# Designing a minibinder for a peroxiredoxin

The target is a thioredoxin-dependent peroxiredoxin from Myxococcales.

Target sequence: MKPSALAGKHLVLYFYPKDETPGCTKEACAFRDAWKELEQANVVLVGLSTDSLESHKKFAENHKLPFHLVSDEDGAIAKAYGVPSTLGRLARQTIVIGPDGKVKKIYRSVDVSQHAAEIVADVKS

Starting binder: QERPALLSSKEFREAVRLIEKQNPDEVEEIDIRIPRDISPEKAELLRILLRPPLQESRVKRIRFRYR

Structure prediction before any mutation:
Amino acid sequence: MKPSALAGKHLVLYFYPKDETPGCTKEACAFRDAWKELEQANVVLVGLSTDSLESHKKFAENHKLPFHLVSDEDGAIAKAYGVPSTLGRLARQTIVIGPDGKVKKIYRSVDVSQHAAEIVADVKS
Amino acid sequence: QERPALLSSKEFREAVRLIEKQNPDEVEEIDIRIPRDISPEKAELLRILLRPPLQESRVKRIRFRYR
């Protein structure tokens, strides 16, 4: 795959501390509720935490999450993207990568009540 | 995106190791060998995740080759 705009898609990587906690569930469900808008904007949405694949499978089933979930058990992906972790939990940060394959914006501080809406606005701009 | 994929960092870490062996500051194309049982959806997600860490390298293209 070329890093060019051929794919025409944004990539949104949202890192979060842990499946099934209230804040992480609120964040995931907000993205789910915005899914039609994200799909129409050609967004590939990926949630990442250090939870196991089995935990992610249950989390997605329990809340009907339609987007990708990645098990970063050893933190290798978070490290590659500069997302810190503390005691095995990833910081709540989101990285938006534009259609050209370059980082468009990094959210180092996330308010879960507003985040899905701000991502939708970001990818449409 | 028709089917959500579940991916682990094991595949990502191995791909990073293979990229580092191919001198990404000196080449524009990297070949990564992946297991035959990886679905196209997981392979595409892996390619997508590898691209931004390489943005400051010379690498323009990541090519997957199944074993």

Every structure and outcome here is a computed prediction, with no laboratory measurement behind it.

## The first helix and the loop before it

If we introduce R13Y and Q55F, should we expect the binder to improve? Its R13, in the first helix, forms a salt bridge with target D74, and its loop residue Q55 grazes target G101, K102 and V103.

No, expect a decline, so the starting design remains the parent, the best so far. The mutant has no reliable pose. Tyrosine lacks the charge to pair with D74, a plausible cause, though Q55F may contribute.

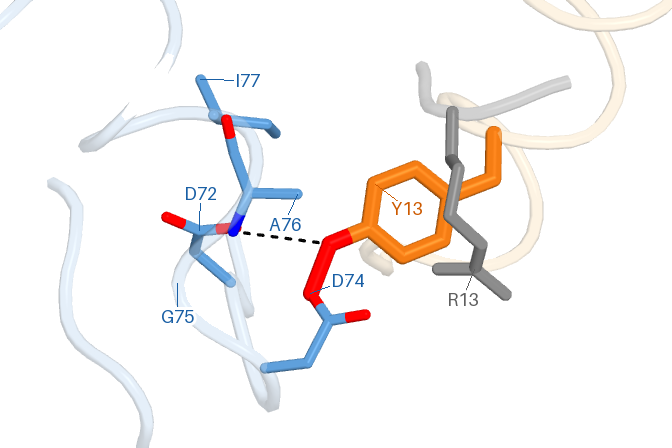
R13Y near target D74 and A76, with the old side chain gray, the new one orange and target residues blue. The close-ups each come from a single predicted structure, whose polar contacts are dashed; the text follows the consensus of the predictions, so the two can differ.

Do S9D and K60F reduce binding? The binder's loop residue S9 pairs its backbone with target S71, hydrogen-bonds to D74 and rests against D72 and I77. Its K60, in a later loop, brushes target P3.

Yes, predicted binding falls, and the parent stays. The mutant cannot be placed with confidence. Aspartate brings a negative charge to the target's acidic D72–E73–D74 loop, so repulsion is a reasonable guess, although K60F is not ruled out.

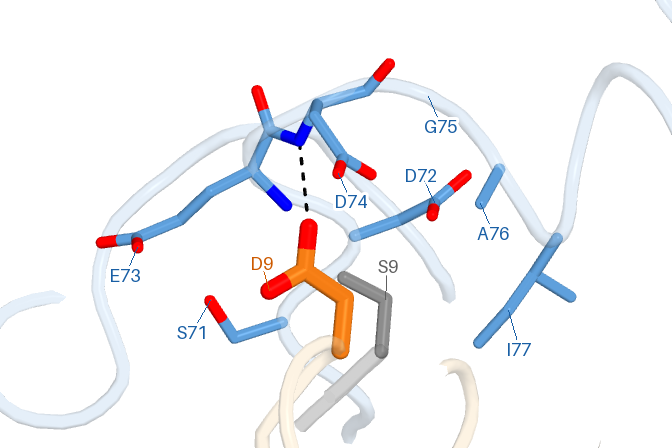
S9D beside target S71, D72, E73 and D74.

## The first strand

What do you predict for complex formation with L6F and I48S? The binder's L6, on the first strand, lies against target K57, and its I48, in the second helix, meets target L11.

Complex formation is predicted to be strongly favored, and this mutant becomes the parent. F6 contacts target H56, A60 and L69 as well as K57. S48 still meets target L11, while binder L45 gains target V46 and binder R47 loses target M1. The larger ring probably fills the space between the target's helix and strand better than leucine, though the two replacements share the credit.

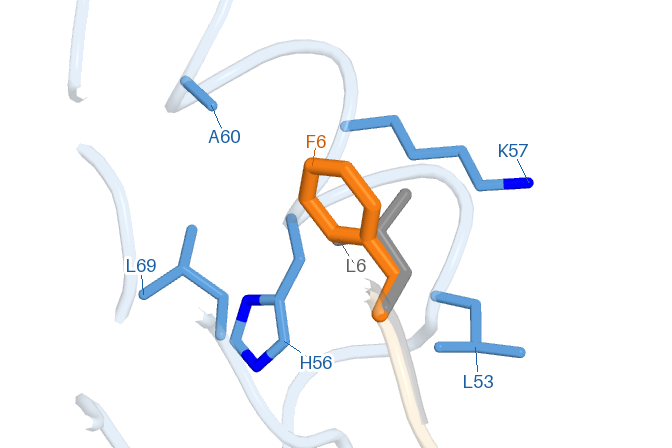
L6F among target L53, H56, K57, A60 and L69.

Do A5I and R51L weaken the interaction? Binder A5 lies against target H68 and forms backbone hydrogen bonds with H68 and L69. Binder R51, in the second helix, touches the target's own A5.

No, the modelled interaction tightens, and both replacements are carried forward. I5 keeps alanine's contacts, while L51 has no lasting partner. Binder P53 gains target A80, but binder P4, L45 and S48 lose target F67, V46 and L11, respectively. These contacts do not explain the gain. Isoleucine favors strands, so it may steady the backbone pairing.

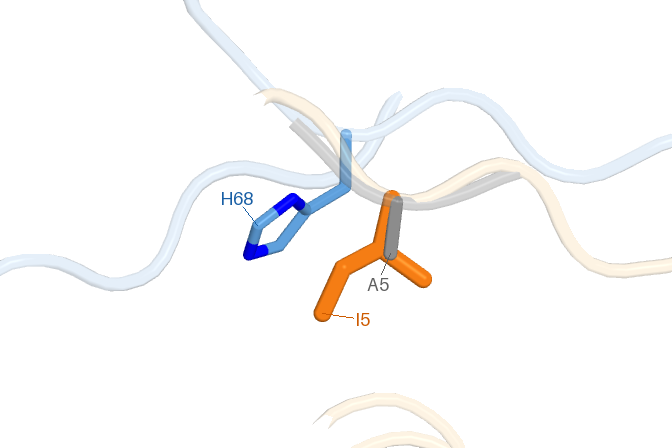
A5I beside target H68.

Which direction does affinity move with F6E and S9E? Binder F6 nestles among target H56, K57, A60 and L69, while binder S9 hydrogen-bonds to target S71, D74 and the E73 backbone.

Sharply downward, by prediction, so the parent stands. No dependable pose emerges. Either replacement could be responsible: one puts a charge into a largely nonpolar niche, and the other again sets an acid against the target's acidic loop.

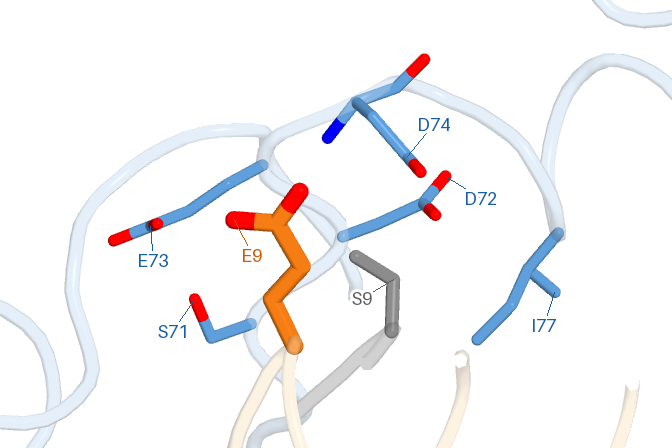
S9E beside target S71, D72, E73, D74 and I77.

## The helices and their flanking loops

Might E44Q and K60Y make this a weaker binder? Its E44, in the second helix, only skims target A5, and its K60 has no consistent target contact in this parent.

Yes, it is predicted to be much weaker, and neither replacement is kept. Q44 has no stable partner, Y60 leans on target K2, and binder S9 loses its hydrogen bond to the target's E73 backbone. Such small changes hardly account for so large a drop.

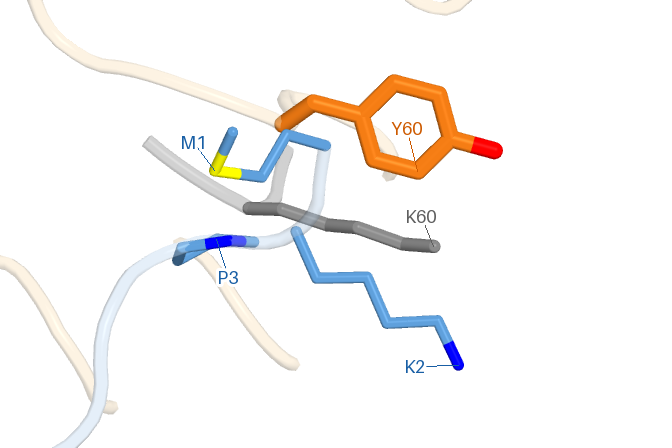
K60Y near target M1, K2 and P3.

If we introduce F12L and R13N in the first helix, should we expect an improvement? Binder F12 covers target A76, I77 and A80, and binder R13 lies against target D74 in a salt bridge.

No, expect a steep decline, which leaves the parent in place. Neither new side chain holds a target contact, and binder S9 loses target D74 and I77. New contacts, including a salt bridge from binder K10 to target E73, do not compensate. The shorter side chains probably cannot hold this helix against the target.

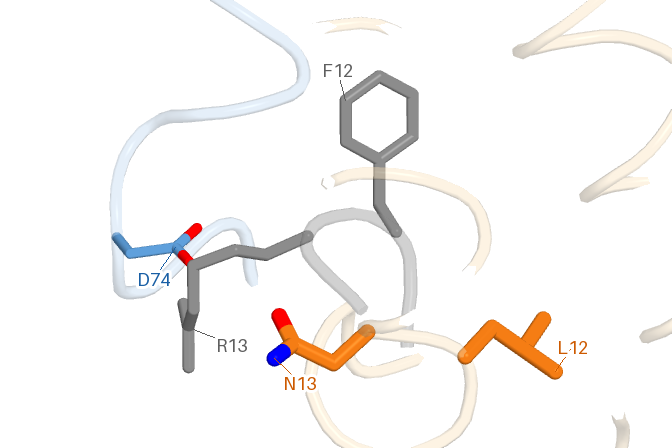
F12L and R13N with target D74, the old binder laid onto the new pose.

Do P4Y and L51E reduce binding? Binder P4, just before the first strand, sits against target P66, while binder L51 has no regular partner.

Yes, predicted binding drops greatly, and both are discarded. Y4 contacts target A60 and E61 instead, and E51 grazes target S4, A5 and L6. Some contacts appear elsewhere, but binder S8, S9 and P53 lose target L53, I77 and A80, respectively. Trading rigid proline for bulky tyrosine may shift how the strand sits, though the new charge at 51 could also matter.

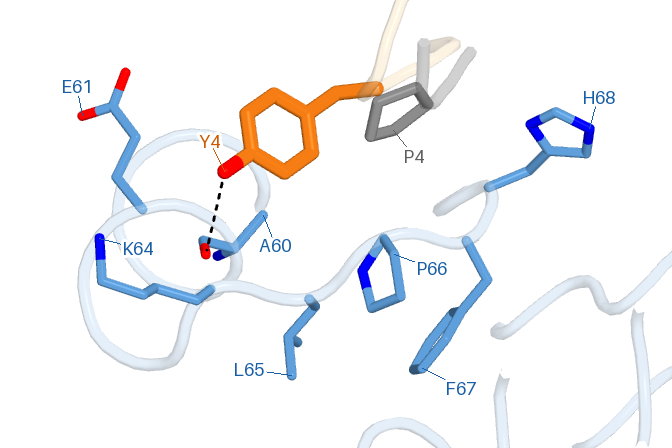
P4Y near target A60, E61 and P66.

How would you expect S48L and R61L to affect complex formation? Binder S48 lightly touches target A5, L11 and Y81. Binder R61, on the third strand, makes no sustained contact.

Complex formation is predicted to be disfavored, so the parent is unchanged. L48 reaches target L6, and L61 remains unengaged. An extra hydrophobic contact is evidently no guarantee of improvement, and the contacts do not reveal which replacement is costly.

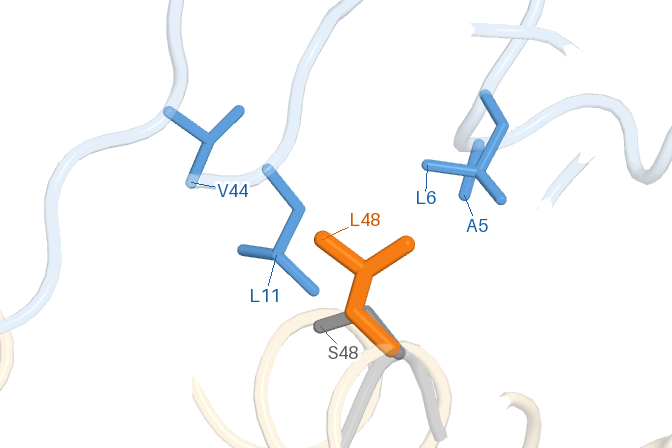
S48L near target A5, L6, L11 and V44.

## Along the first strand and into the helix

Do F6Q and F12L weaken the interaction? The binder's F6 ring sits among target H56, K57, A60 and L69, and its F12 ring rests on target A76, I77 and A80.

Yes, the modelled interaction weakens greatly, and the parent is retained. The mutant finds no convincing pose. Glutamine is polar and leucine is smaller than phenylalanine, so nonpolar packing probably suffers at both sites, in unknown proportions.

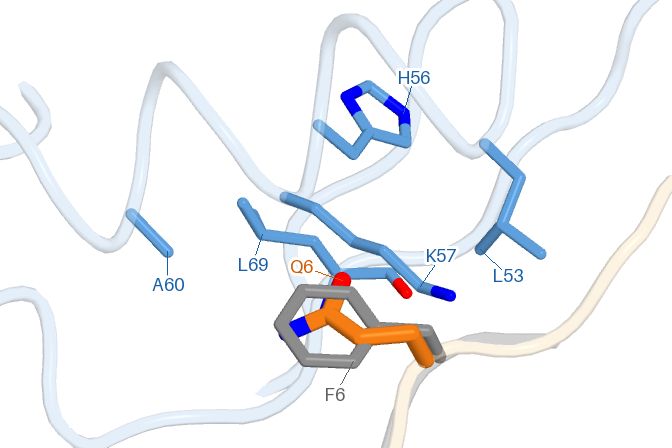
F6Q among target L53, H56, K57, A60 and L69.

Which way does affinity move with F12Y and S48I? Binder F12 spans target A76, I77 and A80, while binder S48 has only glancing contact with target A5, L11 and Y81.

Downward, in the prediction, so neither is adopted. Y12 keeps target A76 and I77 but loses A80, and I48 contacts target L6 and L11. Binder L7 gains target V70, while binder S9 loses I77 and its bond to the E73 backbone. Tyrosine's hydroxyl may suit this nonpolar patch poorly. Restoring isoleucine at 48 could also cost something, since the leucine mutant declined too.

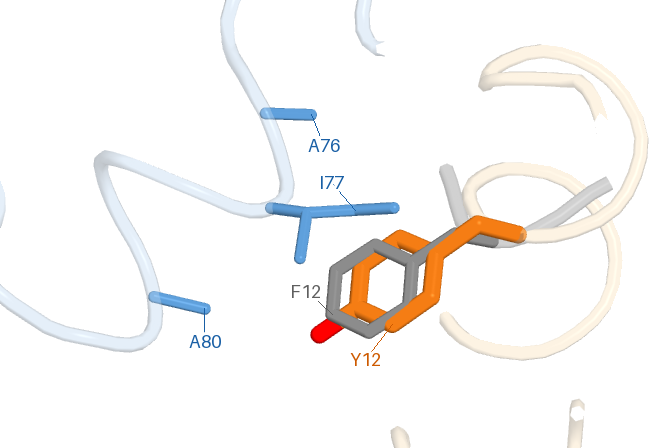
F12Y against target A76, I77 and A80.

Could you tell whether R3K and L7V make the binder weaker? Its loop residue R3 just brushes target H68, and its L7 forms backbone hydrogen bonds with target L69 and S71.

Yes, it is predicted to be far weaker, and the parent holds. K3 brushes H68 as before. V7 touches target V70 and keeps the S71 bond but loses the one to L69, while binder S9 loses target I77. Disturbed strand pairing is the likelier cause: even a conservative side-chain swap may move the backbone.

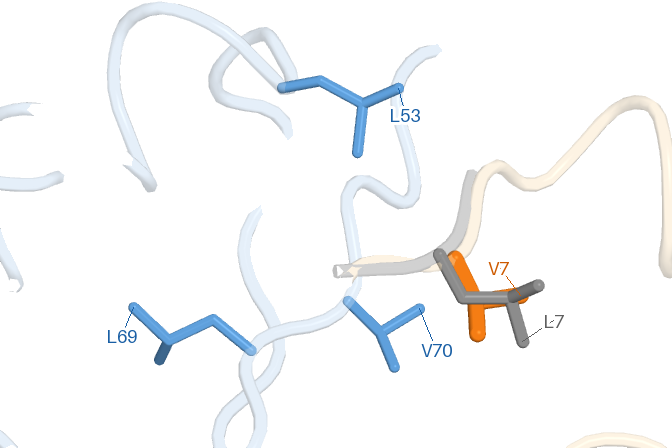
L7V near target L53, L69 and V70.

If we introduce S9N and Q55E, should we expect the binder to improve? Its S9 hydrogen-bonds to target S71, D74 and the E73 backbone and touches D72 and I77. Its Q55 skims target G101, K102 and V103.

Yes, improvement is expected, and this mutant becomes the parent. N9 gains a hydrogen bond to target D72 in place of the E73 one, keeping the other contacts. E55 settles against target K102, and binder F6 and S48 pick up target L53 and L6, respectively, though binder S8 and R13 lose some packing. Asparagine can donate hydrogen bonds to the acidic loop without the charge of aspartate or glutamate. E55 may also benefit from the lysine's opposite charge.

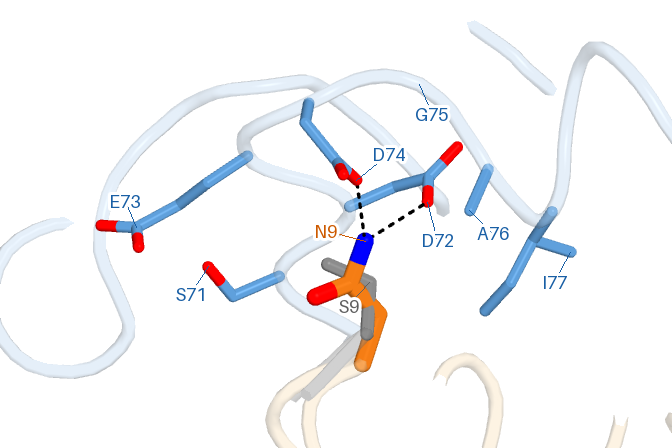
S9N beside target S71, D72, D74 and I77.

## From the second helix across the binder

Do L51N and P53T reduce binding? Binder L51 now grazes target K2 and P3, and binder P53, just after the second helix, lies on target A80 and Y81.

Yes, predicted binding is reduced, and the parent stays. N51 brushes target P3 and S4, while T53 keeps Y81 but loses A80. Proline's rigid, nonpolar ring probably fits this surface better, though L51N may share the blame.

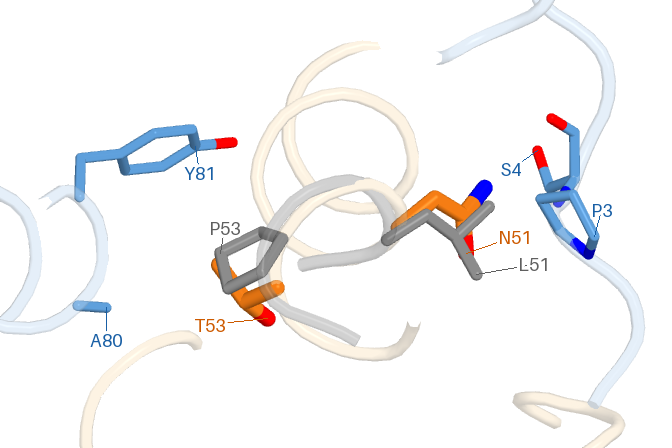
P53T and L51N near target P3, S4, A80 and Y81.

What would you predict for complex formation with L7Q and F12K? Binder L7 pairs its backbone with target L69 and S71, and binder F12 covers target A76, I77 and A80.

Complex formation is predicted to be strongly disfavored, so both are dropped. No trustworthy pose is found. Lysine brings a charge to a nonpolar patch, and glutamine may support the paired strand less well than leucine.

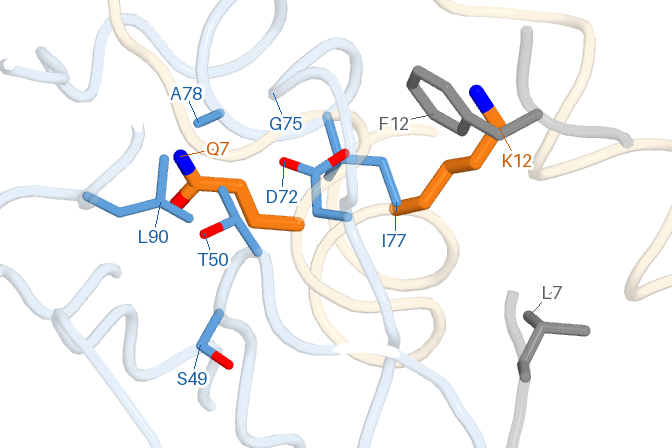
F12K and L7Q, the mutant laid onto the parent's pose, with target residues including D72, G75, I77 and A78.

Do D31E and D37S weaken the interaction? Neither binder D31, on the second strand, nor D37, in a loop, makes a persistent target contact.

Yes, the interaction is predicted to weaken, and the parent is kept. Neither new residue engages the target. Binder L7 gains target V70 and binder E55 loses target K102. Any effect is presumably indirect, and the contacts leave it unexplained.

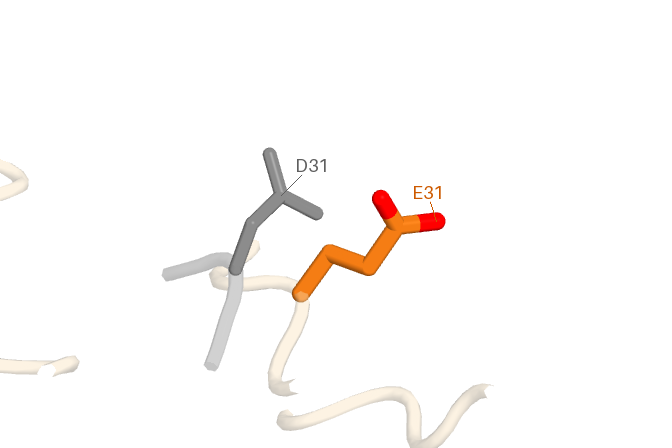
D31E, with no target residue close enough to be drawn.

In which direction do R13L and L54F move affinity? Binder R13 forms a salt bridge with target D74 and touches A76. Binder L54, in the loop after the second helix, makes a backbone hydrogen bond to target K2.

Steeply downward, as modelled, so the parent stands. L13 keeps target A76 but cannot form the salt bridge, F54 has no steady partner, and binder F12 loses A76. Every mutant lacking R13 has declined, which suggests its charge matters, though each carries a second replacement.

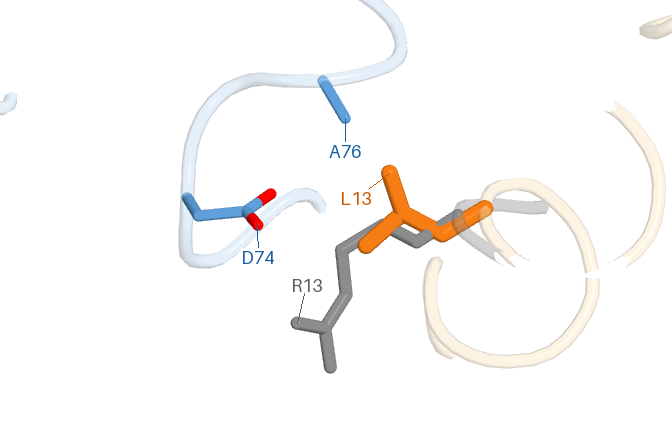
R13L beside target D74 and A76.

Might L51M and K60Y leave us with a weaker binder? Its L51 lightly touches target K2 and P3, and its K60 skims target M1, K2 and P3.

Yes, a much weaker one is predicted, and neither is kept. The pose is too uncertain for contacts to explain why. All mutants with an aromatic ring at 60 have declined, so bulk there may be unwelcome near the target's N-terminus.

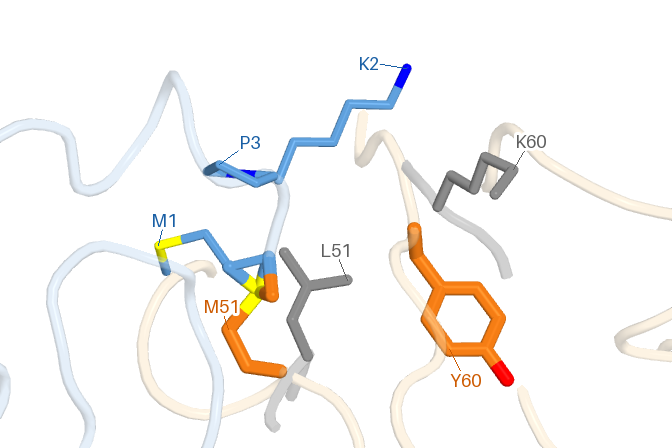
L51M and K60Y near target M1, K2 and P3.

## The whole interface

The best design is the S9N and Q55E mutant, which also carries A5I, L6F, I48S and R51L. It is predicted to bind far better than the start, with a confidently modelled interface.

Final binder: QERPIFLSNKEFREAVRLIEKQNPDEVEEIDIRIPRDISPEKAELLRSLLLPPLEESRVKRIRFRYR

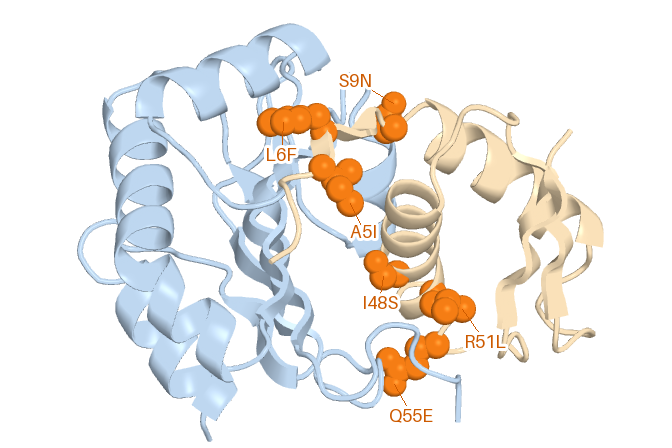
The final complex, with the target pale blue, the binder pale orange and side chains that differ from the start as orange spheres.

Because replacements come in pairs, the preference at any single position is an inference. The predictions favor a binder strand, here I5, F6 and L7, that pairs with target H68, L69 and S71. They favor phenylalanine at 6 for the niche formed by target L53, H56, K57, A60 and L69, and at 12 for target A76, I77 and A80.

The target's acidic loop appears to want a neutral hydrogen-bond donor at binder position 9, such as asparagine, and arginine at 13 to pair with D74. Binder L49, P52 and P53 gather around target Y81. Serine at 48, leucine at 51 and glutamate at 55 belong to favored mutants, with less certain roles.

The predictions argue against acids at binder position 9, polar or smaller side chains at 6 and 12, large hydrophobes at 48, aromatic rings at 60, and replacing P4, L7, R13 or P53.